User: What is the target, and where does the binder sit?

Advisor: The target is the bacterial ribonuclease VapC. A 63-residue minibinder lays two helices across a mostly helical site with both hydrophobic and charged side chains. All structures here, and all gains, losses and neutral effects, are computed rather than measured.

User: The target sequence is: MKLQKIVVDTSVIVKWLVTDNELYVNKAQQLLKDAIKGKITLLAPSLARYELGNSIVKRKMELPFAFDALATSYKAPVNFINETEDLALLTYRIAHEYGITYYDASFIALAREEGDVLITDNPKHQAKIKEVKVVALKDY

The starting binder is: SLIEEVRKRVRFYRRQVEFYGDDPPAVAYVKSLAVGFFDRQMKWLPPGSEDYKEVKRMRAEFA

The first round mutates binder D23, a loop residue resting against target K37. What is the expected binding outcome of D23F?

Advisor: Probably diminished binding, so D23 stays. The phenylalanine reaches target I36 as well as K37, but binder Y20 loses its side-chain hydrogen bond and packing with target Q29. Removing a negative charge beside a lysine may cost more than the ring adds.

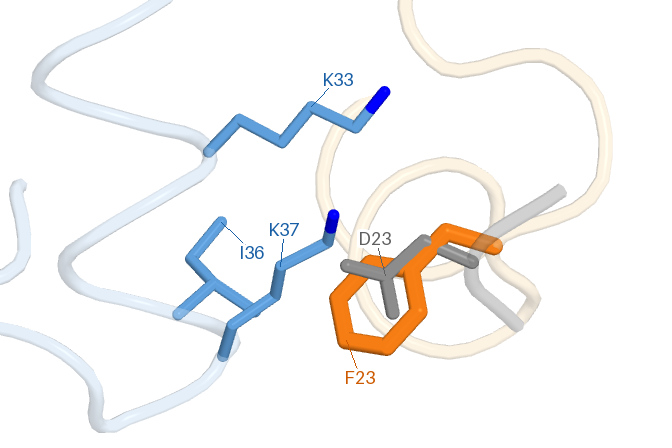
D23F near target K33, I36 and K37, with the old side chain gray, the new one orange and target residues blue. In every panel, a dashed line is a polar contact in that particular model; the description keeps to bonds found in a majority of the models.

User: Binder R9 touches target T19 and forms a salt bridge with D68, while binder A26 meets target I36. Does R9N/A26L weaken the interaction?

Advisor: No, it is predicted to be essentially unaffected, and neither mutation is kept. The leucine spreads over target K33, I36 and K37, while the asparagine only grazes T19 and F65. Extra packing may offset the lost salt bridge and weaker hydrogen bonding to target Q29.

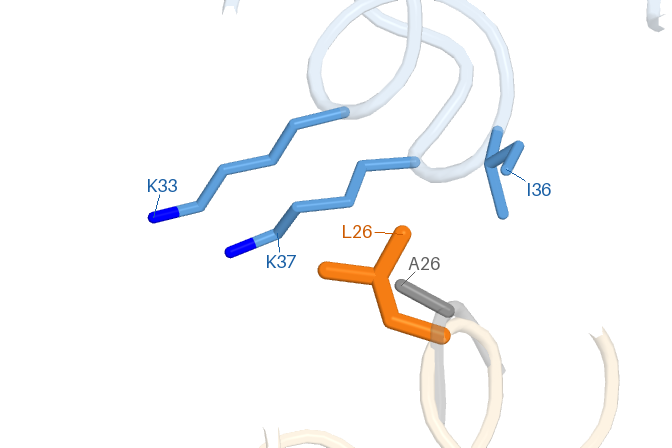
A26L with target K33, I36 and K37.

User: Binder D22 pairs with target K33. Binder Y29 lies against target L32, I36 and K75, hydrogen-bonding to the K75 backbone. Is it true that D22P/Y29E would leave binding unaffected?

Advisor: No, predicted binding drops sharply, and the pair is discarded. No reliable bound arrangement emerges. Proline removes a salt bridge and restricts the loop, while glutamate brings charge to a largely hydrophobic patch. Either could be responsible.

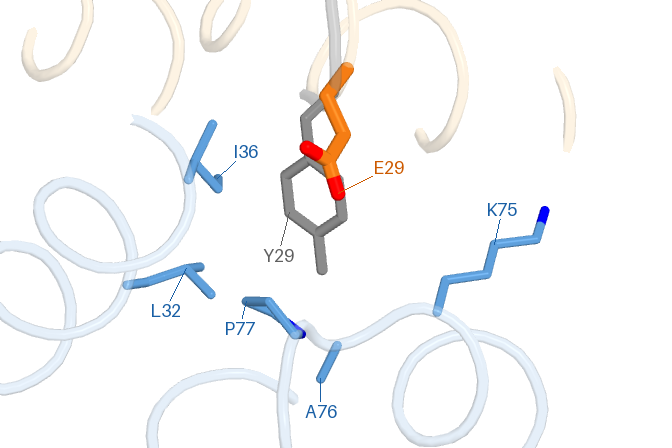
Y29E with target L32, I36, K75, A76 and P77.

User: Binder L33, in the second helix, contacts target T72 and K75. What happens to binding if we go with L33V?

Advisor: It improves in the prediction, making this the best design so far. Valine keeps the T72 contact, and neighboring binder S32 gains a hydrogen bond to target K75. The shorter side chain may give that lysine room to settle.

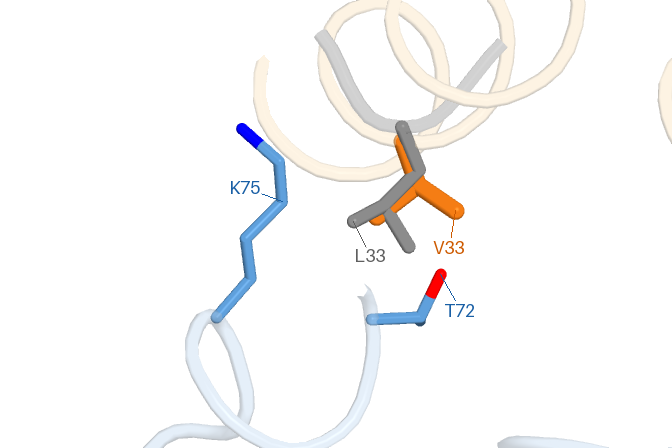
L33V with target T72 and K75.

User: Binder Y20 hydrogen-bonds to target Q29 and packs against Q29 and K33. Binder R40 touches target A71 and forms a salt bridge with D68. Would Y20M/R40K make the binder better?

Advisor: Probably not; predicted binding looks unchanged, so the L33V design stands. Methionine contacts target L32 and K33, and lysine touches F67 and D68 without the salt bridge. New hydrophobic packing may make up for the missing polar bonds.

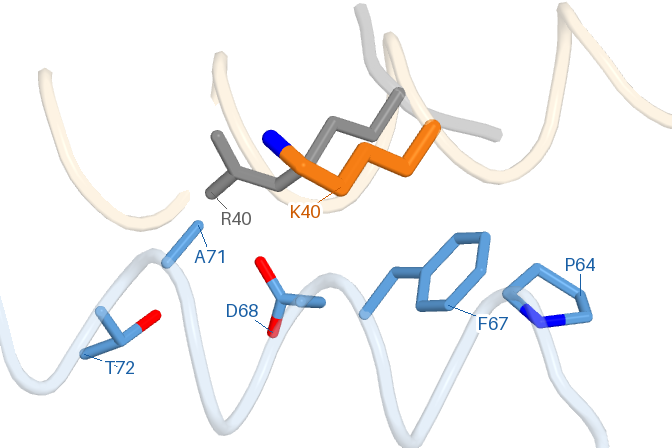
R40K with target P64, F67, D68, A71 and T72.

User: Binder Y20 still sits on target Q29 and K33, and binder D23 now touches target K33 and K37. Summarise the binding consequence of Y20R/D23N.

Advisor: Greatly reduced predicted binding, so both are dropped. The binder has no dependable placement on the target. Adding a positive charge and removing a negative one beside two target lysines plausibly causes repulsion.

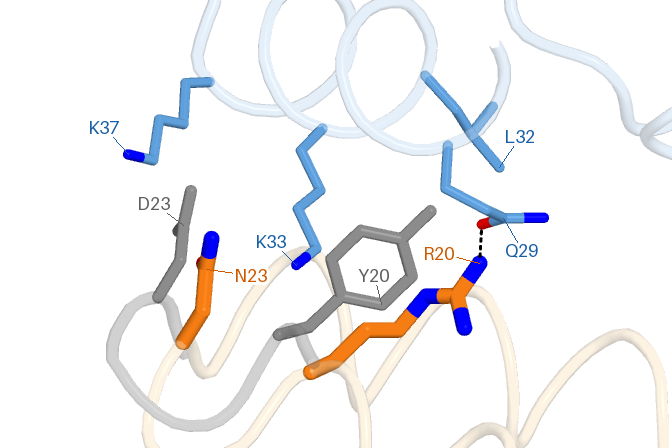
Y20R/D23N with target Q29, L32, K33 and K37.

User: Binder R15 has no steady target contact, while binder Y20 has its hydrogen bonds to target Q29. What is the expected binding outcome of R15K/Y20F?

Advisor: Probably improved binding, and both mutations join L33V in the best design so far. Phenylalanine gives up those hydrogen bonds and nestles against target L32 and K33, while binder K15 also lacks steady contact. A more hydrophobic ring may suit this spot, though neither mutation is tested alone.

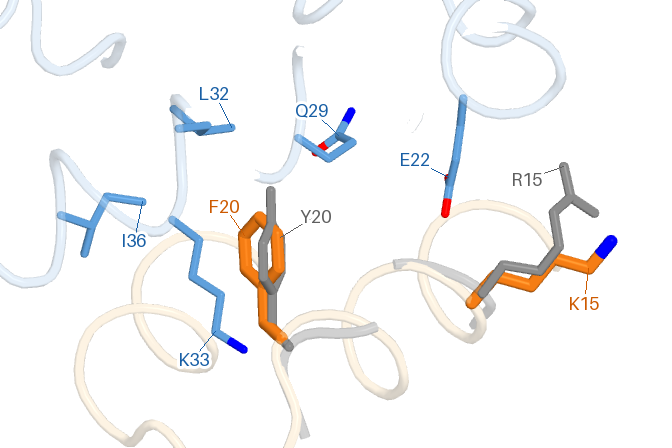
R15K/Y20F with target E22, Q29, L32, K33 and I36.

User: Binder W44 covers target L63, P64 and F67. Does W44Y weaken the interaction?

Advisor: Yes, the prediction is a weaker interaction, so tryptophan stays. Tyrosine retains only P64. Its smaller ring seems unable to span this hydrophobic patch, and nothing new compensates in this design.

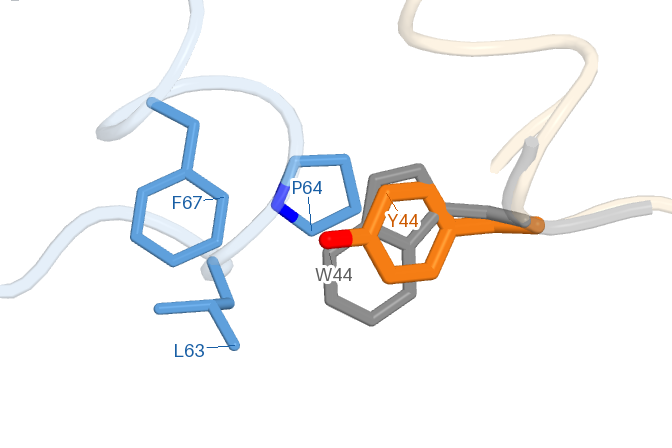
W44Y with target L63, P64 and F67.

User: Binder F19 leans on target Q29, binder F20 on target L32 and K33, and binder A26 just brushes target K33 and I36. Is it true that F19R/F20L/A26G would leave binding unaffected?

Advisor: No, predicted binding falls steeply, and none is kept. Arginine finds no stable partner, leucine holds only target K33, and glycine hardly reaches I36. Binder D23 also loses target K37. Losing two rings probably thins the packing, and glycine may loosen the second helix.

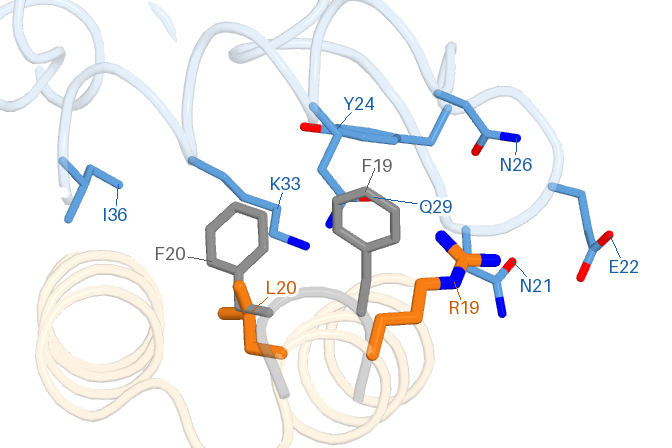
F19R/F20L with target N26, Q29, K33 and I36.

User: Binder F19 contacts target Q29, binder P25 skims target I36, and binder F37 lies on target F65 and D68. What happens to binding if we go with F19M/P25K/F37L?

Advisor: Predicted binding gets weaker, so all three are set aside. Methionine adds target Q30 and a backbone hydrogen bond to K33, and lysine packs against I36. However, leucine loses target F65, binder R9 loses its salt bridge, and binder V33 leaves target T72. Those losses may outweigh the gains, but no single mutation can be blamed.

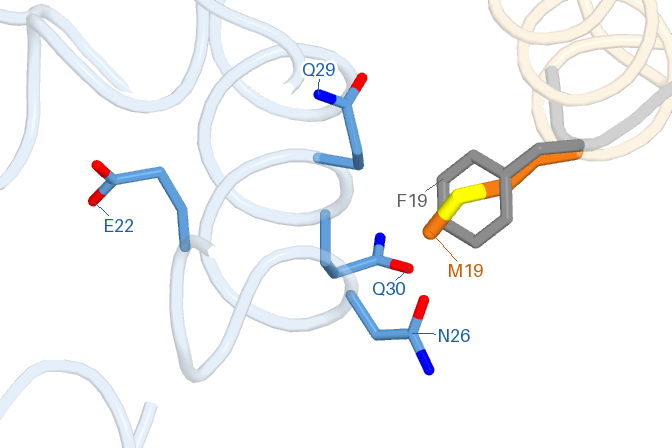
F19M with target E22, N26, Q29 and Q30.

User: Binder S32 hydrogen-bonds to target K75. Binder Q41 touches target P64 and hydrogen-bonds to its backbone. Would S32D/Q41E make the binder better?

Advisor: Probably not; predicted binding looks worse, and the pair is dropped. Aspartate forms a salt bridge with target K75. Glutamate touches target P64 and F65, but loses the backbone hydrogen bond and sits near the negatively charged D68. Repulsion there may outweigh the new bridge.

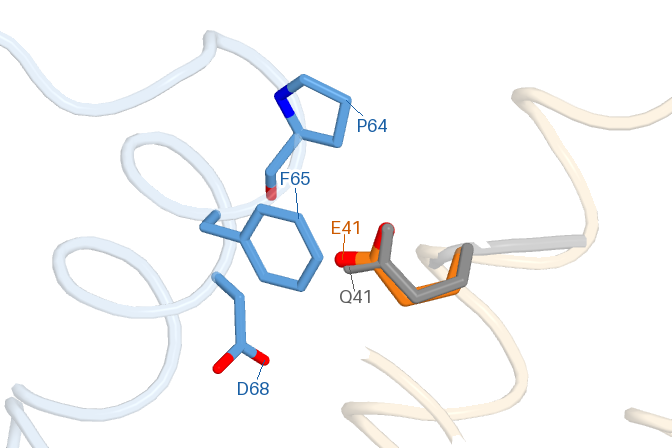
Q41E with target P64, F65 and D68.

User: With binder Q41 still bonded to the target P64 backbone, summarise the binding consequence of Q41E alone.

Advisor: Much reduced predicted binding, so glutamine stays. No convincing complex forms. Glutamate cannot donate a hydrogen bond to a backbone carbonyl, and in these surroundings its charge probably conflicts with target D68. S32D may have cushioned this in the previous round.

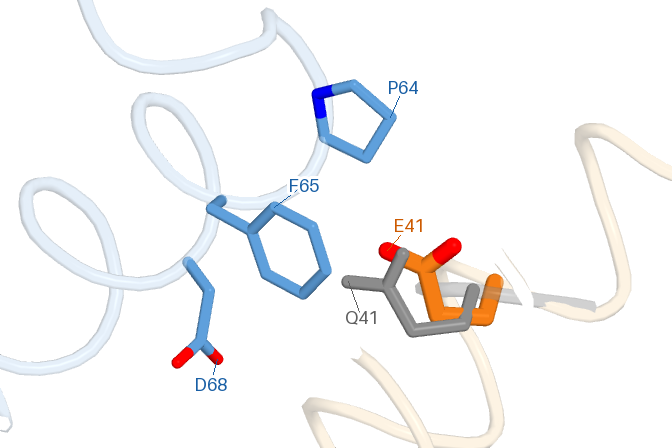
Q41E alone with target P64, F65 and D68.

User: Binder L2, at the start of the first helix, rests on target P64 and F65. What is the expected binding outcome of L2F?

Advisor: Probably greatly diminished binding, so it is not kept. The ring touches only target F65, and binder Q41 loses its hydrogen bond to target P64. The extra bulk may disturb this corner given its current neighbors.

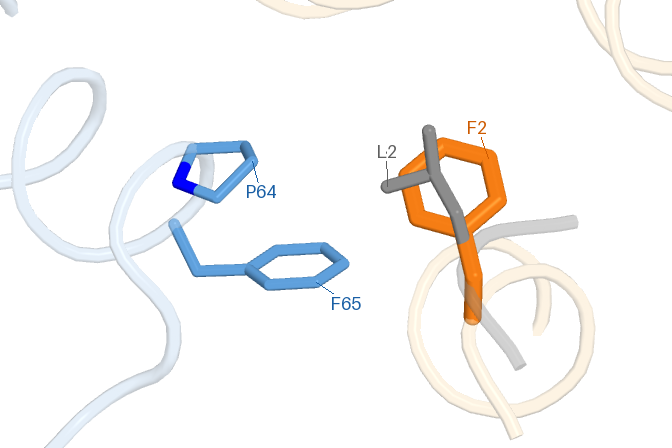
L2F with target P64 and F65.

User: Binder Y29 spans target L32, I36 and K75. Does Y29L weaken the interaction?

Advisor: Yes, severely according to the prediction, so tyrosine remains. No trustworthy binding pose is found. Leucine is hydrophobic too, so the patch probably needs the reach and flat face of the ring. That also fits the result with D22P/Y29E.

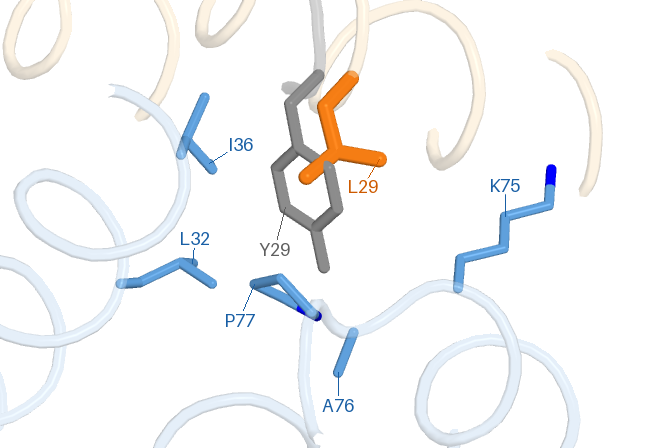
Y29L with target L32, I36, K75, A76 and P77.

User: Binder L2 contacts target P64 and F65, binder F37 contacts target F65 and D68, and binder Q41 bonds to the target P64 backbone. Is it true that L2F/F37N/Q41E would leave binding unaffected?

Advisor: No, predicted binding rises, and all three enter the best design so far. Binder F2 now holds both target P64 and F65. Binder N37 touches target D68 and hydrogen-bonds to T72, while binder E41 packs against target F65 and D68 despite the like charge. Binder R9 trades its salt bridge for contact with target F65.

L2F and Q41E each fare far worse alone, so the gain depends on the combination. Removing the ring at binder position 37 may let this corner repack, but F37N is never tested by itself.

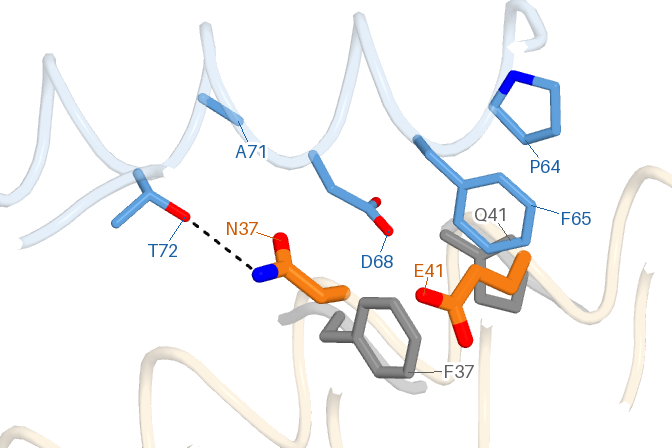
F37N/Q41E with target P64, F65, D68, A71 and T72.

User: In this design, binder W44 still covers target L63, P64 and F67. What happens to binding if we go with W44Y now?

Advisor: Nothing really; predicted binding is roughly unchanged, and W44 is retained. Tyrosine again keeps only target P64, but this time binder R40 gains packing against target D68. That may compensate, though the contacts do not fully explain the different outcome.

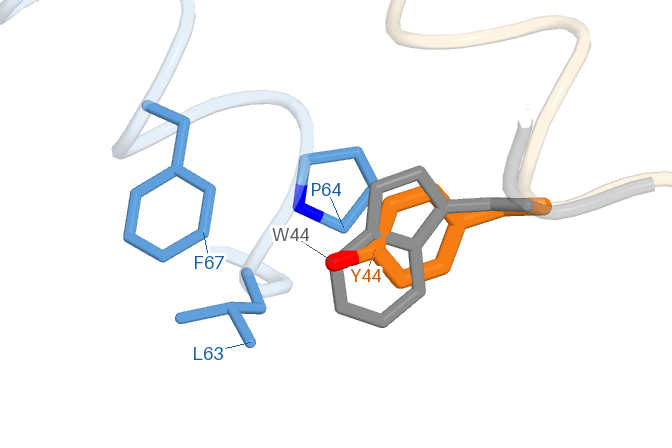
W44Y in the updated binder, with target L63, P64 and F67.

User: Which design is best overall?

Advisor: The one carrying L2F/R15K/Y20F/L33V/F37N/Q41E. It is predicted to bind far better than the start, with a confidently modelled interface.

Its sequence is: SFIEEVRKRVRFYRKQVEFFGDDPPAVAYVKSVAVGNFDREMKWLPPGSEDYKEVKRMRAEFA

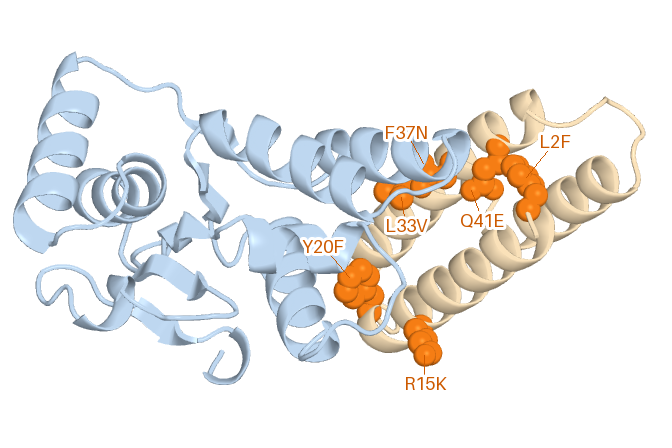
The final complex, with the target pale blue, the binder pale orange and side chains that differ from the start as orange spheres.

User: What does this target want from a binder?

Advisor: The predictions favor aromatic cover on two patches. At one, binder Y29 lies across target L32, I36, K75 and P77, with binder F20 and F19 extending the contact toward target Q29. At the other, binder W44 and F2 cover the stretch from target L63 to F67, where tyrosine at binder position 44 is at best neutral.

Between the patches, they favor a compact valine at binder position 33 and, within the final combination, an asparagine at 37 bonding to target T72. Binder Q16 hydrogen-bonds to target Q29, and binder R40 pairs with target D68. Binder D22 and D23 are best left acidic near target K33 and K37.

They argue against removing the ring at binder position 29, adding positive charge near those lysines, or introducing L2F or Q41E alone. Around target P64, F65 and D68, the predictions favor choosing neighboring side chains together.